Designing a minibinder against a Hymenoscyphus AA1-like protein

The site on this target, an AA1-like domain-containing protein from Hymenoscyphus, poses a problem of mixed chemistry. Acidic side chains, which are costly to pull away from water, share the surface with threonines and oily leucines. All structures and effects on binding described here come from computed models of the complex and their scoring, with nothing measured.

Target sequence: MLFKNMMVFTVLVASVLASPTPDPKRKKSKNKKKGDVIVYTCDNSVGEFDIEQEWATAAVTEGGPVEGVNVFPFIFTTTYQFPEADARCNEKDQPLLTYPVRKDGSLVLKAESADPTTPVRVAYLKLDGTTLCGVISHVNEDENGRGSGELAPCQL

Starting binder, 91 residues long: QEYRVSPELREIFRLRTFRYLARRGYDVDEPLPERDKEILIDLFIAYARAEARRAGEPVGKLSREERRRLRALGRRVLEEELREYRREHGQ

Each step makes one mutation in the reference, the best design so far, and is compared with it.

Step 1. Problem: Binder R16, in helix 1, lies against target E62 and forms a salt bridge with it. What does R16N do? Solution: The variant ranks far lower and is dropped. It cannot be placed reliably on the target, so its contacts are unknown. Asparagine is a poor helix former and may unsettle helix 1, so the missing charge need not be the cause.

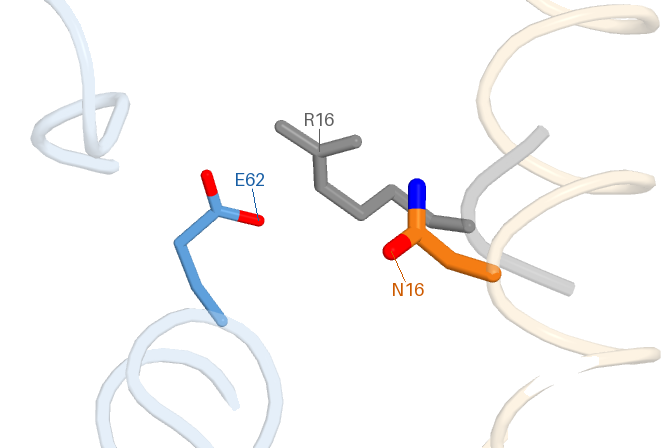
R16N near target E62, with the old side chain gray, the new one orange and target residues blue. Dashes in these pictures mark polar contacts in a single prediction; the discussion ignores those that don't recur across predictions.

Step 2. Problem: Binder Y20, in helix 1, only grazes target T61 and T130. How does Y20S fare? Solution: It is predicted to be very damaging, and tyrosine stays. No dependable binding arrangement emerges. The large ring may fill space or support the binder's fold in a way serine cannot.

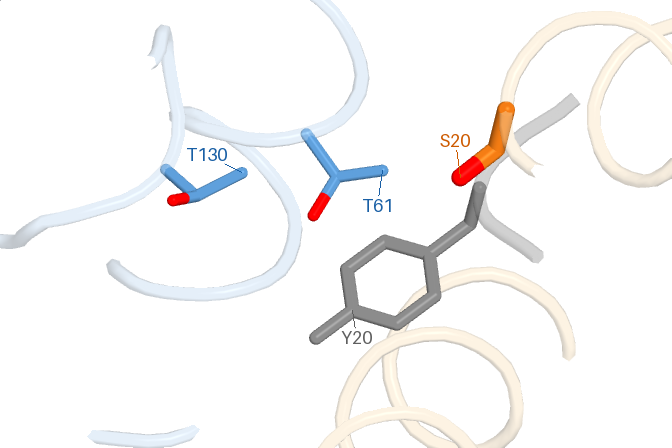
Y20S beside target T61 and T130.

Step 3. Problem: Binder R71, in helix 3, makes a salt bridge with target E54. What follows from R71A? Solution: Predicted affinity falls sharply, so the reference stands. Alanine finds no lasting partner and the binder shifts. Arginine probably helps offset the negative charge where binder D42 approaches target E54.

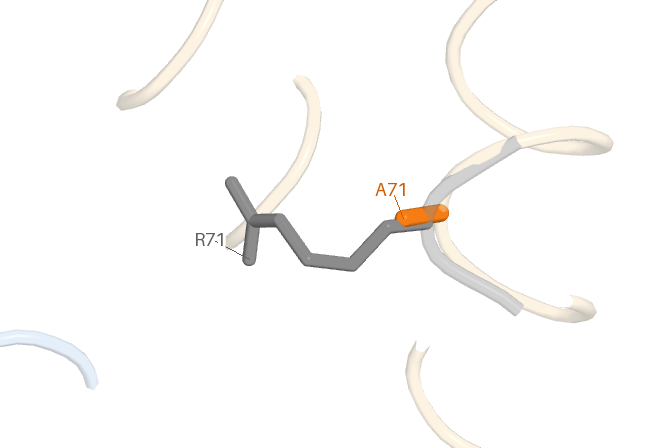
R71A, with the old binder overlaid on the new pose and no target residue near enough to draw.

Step 4. Problem: What happens when R16A removes the arginine in helix 1 that pairs with target E62? Solution: The variant is superior by the score and becomes the reference. A16 has no steady contact, but the binder moves, bringing its I12 against target L109 and its Y20 against target T61. Binder R19 loses a hydrogen bond to the backbone of target E62, yet also escapes the like charge of target K110. The salt bridge is evidently dispensable, and alanine may succeed where asparagine fails because it favors a helix.

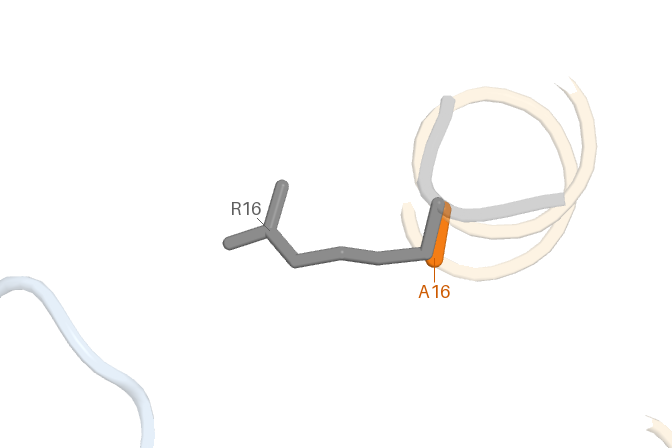
R16A, with the old binder overlaid on the new pose and no target residue in range.

Step 5. Problem: With A16 in place, binder Y20 rests on target T61. What does Y20F change? Solution: The mutation is predicted to be tolerated, without clear gain, and is not kept. Phenylalanine still meets T61, while the binder shifts and its R67 gains a salt bridge with target E52. Taken with the serine result, this suggests that the ring matters more than the hydroxyl.

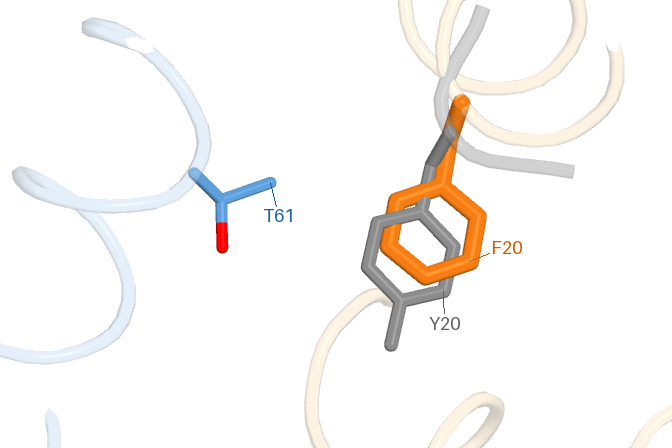
Y20F next to target T61.

Step 6. Problem: Binder I39, in helix 2, sits against target T57 and T61. What is the effect of I39H? Solution: Predicted affinity rises greatly, and the reference now carries R16A and I39H. Histidine contacts target T57 and T130. As the binder resettles, its D42 reaches target T57 and A58, and its L43 trades target A58 for E62. A polar ring plausibly suits these threonines, which offer both methyl and hydroxyl groups.

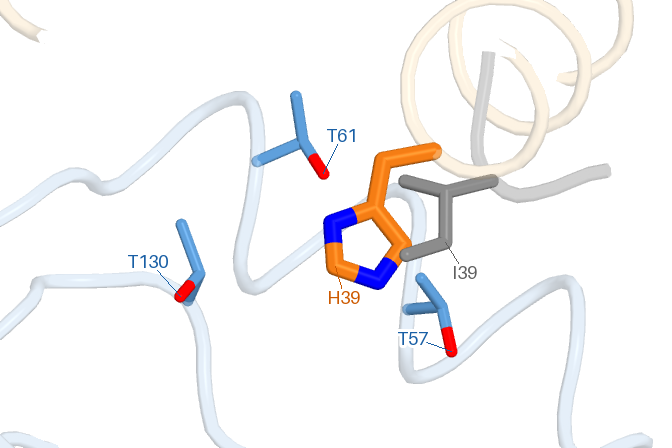
I39H among target T57, T61 and T130.

Step 7. Problem: Binder E57, in a loop, just brushes target T10. What comes of reversing its charge with E57R? Solution: The ranking hardly moves, and the reference is unchanged. Arginine makes no persistent contact, so charge at this peripheral position seems to matter little.

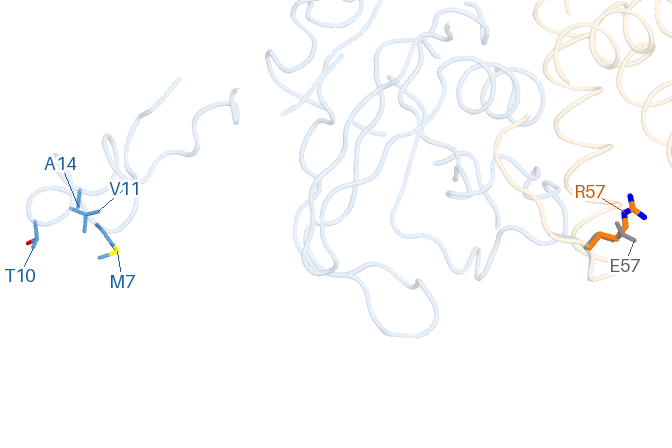
E57R with target M7, T10, V11 and A14.

Step 8. Problem: Binder A46, in helix 2, nestles against target L107, and their backbones share a hydrogen bond. How does A46Y compare? Solution: It is far inferior by the score and is discarded. The binder adopts a different placement, in which tyrosine has no stable target contact. Backbones this close probably leave no room for a ring.

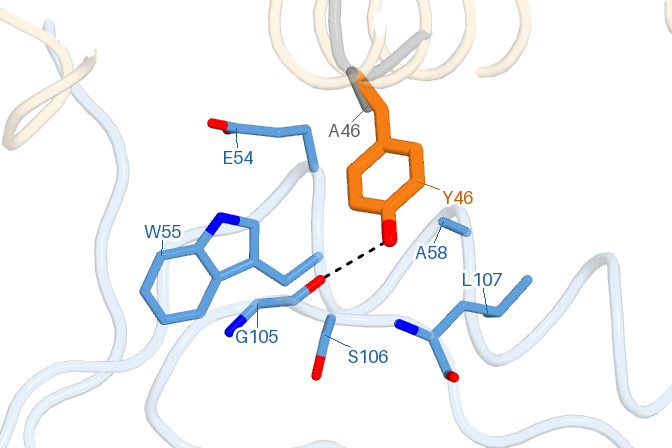
A46Y, with the old binder overlaid on the new pose, near target E54, W55, A58 and L107.

Step 9. Problem: What if A46L puts leucine at that same contact with target L107? Solution: This is predicted to weaken binding severely, so alanine remains. The model gives no trustworthy placement. Since an aliphatic side chain fails as well as an aromatic one, size is the likely obstacle.

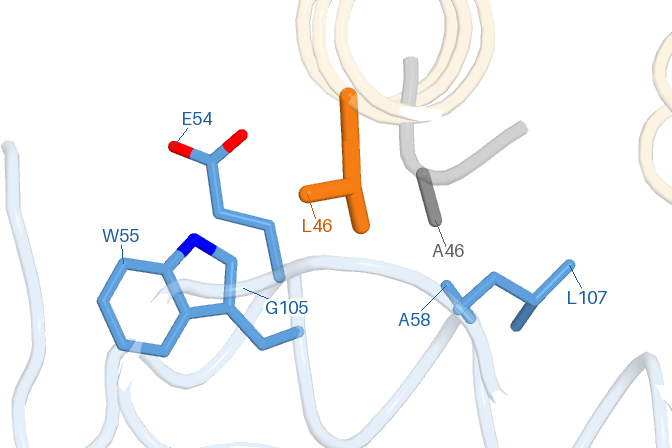
A46L with target E54, W55, A58, G105 and L107.

Step 10. Problem: Binder L73, in helix 3, has no regular contact with the target. What does L73F do? Solution: The variant ranks about level with the reference and is not adopted. Phenylalanine also stays out of contact, which may explain the result. Binder Y47 gains packing against target E62, to no evident benefit.

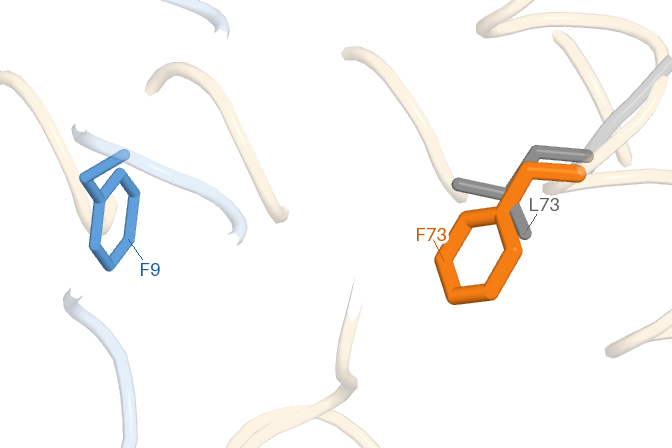
L73F with target F9.

Step 11. Problem: Binder E8, in helix 1, leans on target L2. How does E8R fare? Solution: Predicted affinity drops steeply, and glutamate is retained. Arginine holds no steady contact and the binder shifts. Its R67 gains a salt bridge with target E52, but its I12 leaves target L109 and its D42 leaves target T57 and A58. That lost packing may be the cost, though the contacts do not explain why the binder moves.

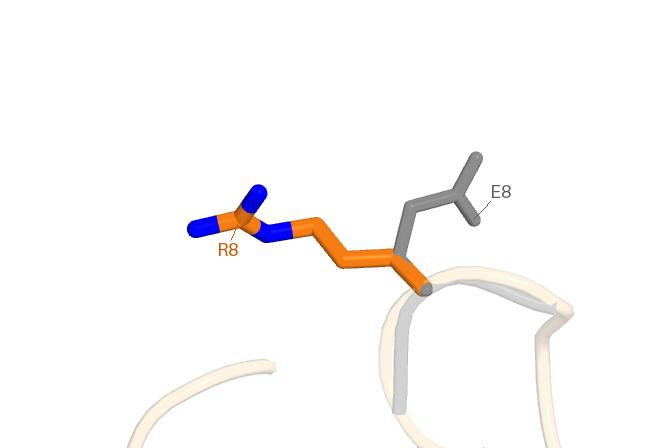
E8R, with the old binder overlaid on the new pose and no target residue close enough to show.

Step 12. Problem: Binder L43, in helix 2, fits against target T61, E62 and L107. What follows from L43E? Solution: The design ranks much lower and is set aside. The binder docks differently, with glutamate making no sustained contact. The original placement would probably bury a negative charge beside target E62 and sacrifice nonpolar packing.

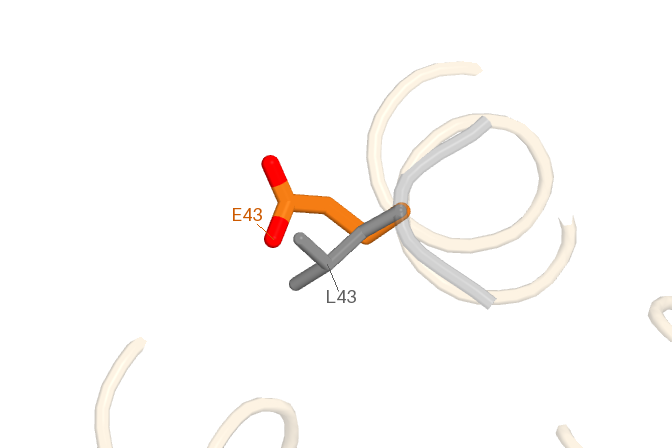
L43E, with the old binder overlaid on the new pose and no target residue within drawing distance.

Step 13. Problem: Binder H39 touches target T57 and T130. What is the effect of H39E? Solution: It is predicted to be highly damaging, so histidine stays. Glutamate only skims target T57 and T61, and binder D42 loses target T57 and A58. New contacts of binder L43 with target A58 and binder L62 with target L12 do not compensate. Polarity alone seems insufficient here, and another acid may be unwelcome on this acidic face.

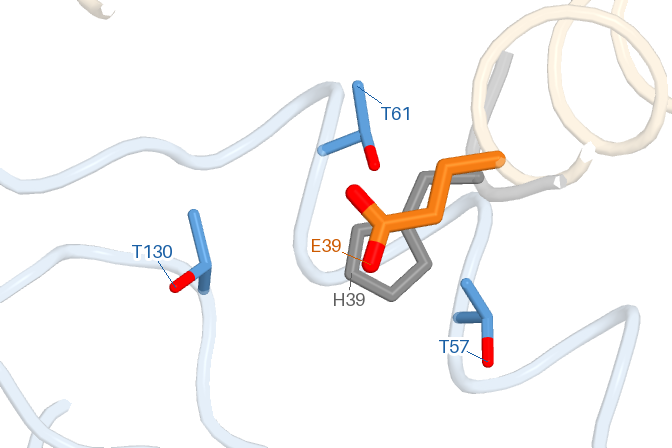
H39E among target T57, T61 and T130.

Step 14. Problem: Binder R64, in helix 3, forms a salt bridge with target D36. What does R64K change? Solution: The two designs are comparable by the score, and the reference stands. The binder shifts, and lysine scarcely reaches D36, suggesting that this bridge contributes little.

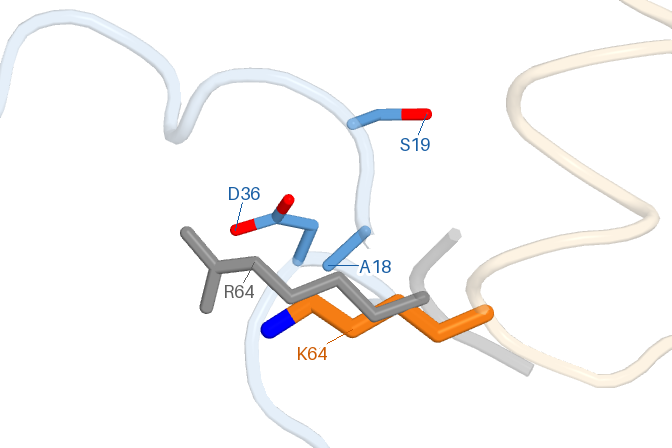
R64K with target A18, S19 and D36.

Step 15. Problem: Binder R53, in helix 2, forms a salt bridge with target D104 and lies against target S106 and the similarly charged R102. How does R53E compare? Solution: A large loss of affinity is predicted, and arginine is kept. No reliable complex is found. Replacing attraction to D104 with repulsion probably outweighs any benefit near R102.

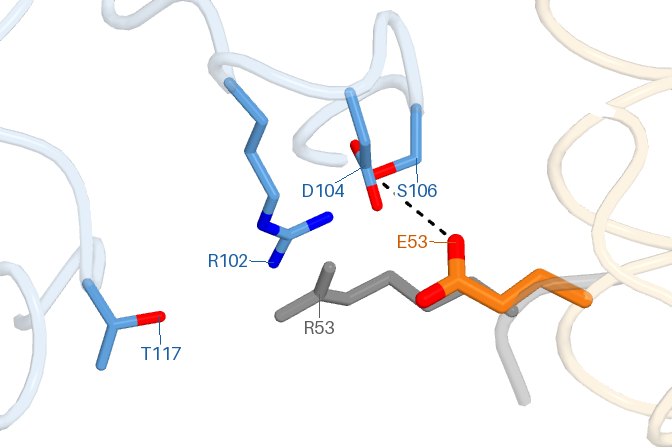
R53E with target R102, D104, S106 and T117.

Step 16. Problem: Binder L70, in helix 3, lacks a consistent target contact. What comes of L70F? Solution: Predicted binding is essentially unchanged, and the mutation is not carried forward. The binder shifts, but the ring finds no steady partner, so its extra surface apparently goes unused.

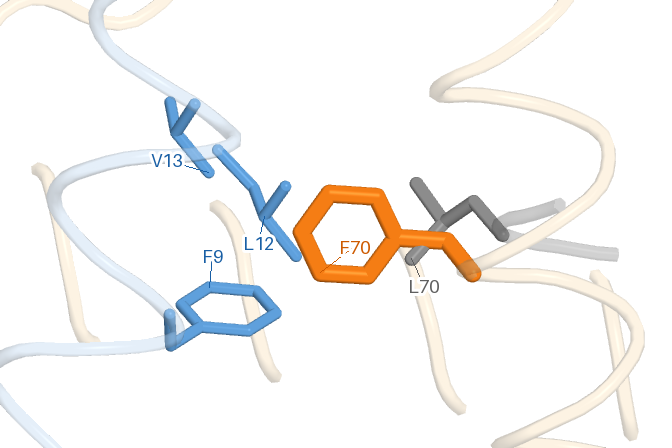
L70F with target F9, L12 and V13.

The best design overall carries R16A and I39H. It ranks far above the start, and its interface is predicted with confidence.

Final sequence: QEYRVSPELREIFRLATFRYLARRGYDVDEPLPERDKEHLIDLFIAYARAEARRAGEPVGKLSREERRRLRALGRRVLEEELREYRREHGQ

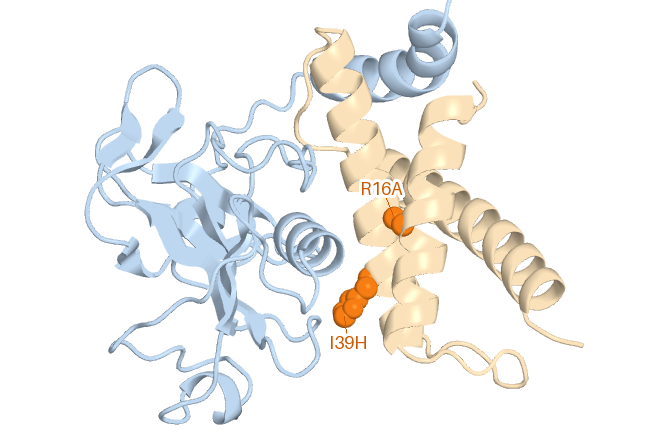
The final complex, with the target pale blue, the binder pale orange and the side chains changed by R16A and I39H as orange spheres.

What does this target want from a binder? The predictions favor an interface built around helix 2: histidine at 39 against target T57 and T130, nonpolar leucine at 43, small alanine at 46 where the backbone meets target L107, and arginine at 53 facing target D104. Binder Y47 and R49 add hydrogen bonds in the model, though neither is varied here. On the flanking helices, the predictions favor arginine at 71 opposite target E54, an aromatic ring at 20, alanine at 16 and glutamate over arginine at 8.

They disfavor bulk at binder position 46, acids at 39, 43 or 53, asparagine at 16, and cutting back the side chain at 20 or 71. The mutations tried at 57, 64, 70 and 73 make little predicted difference.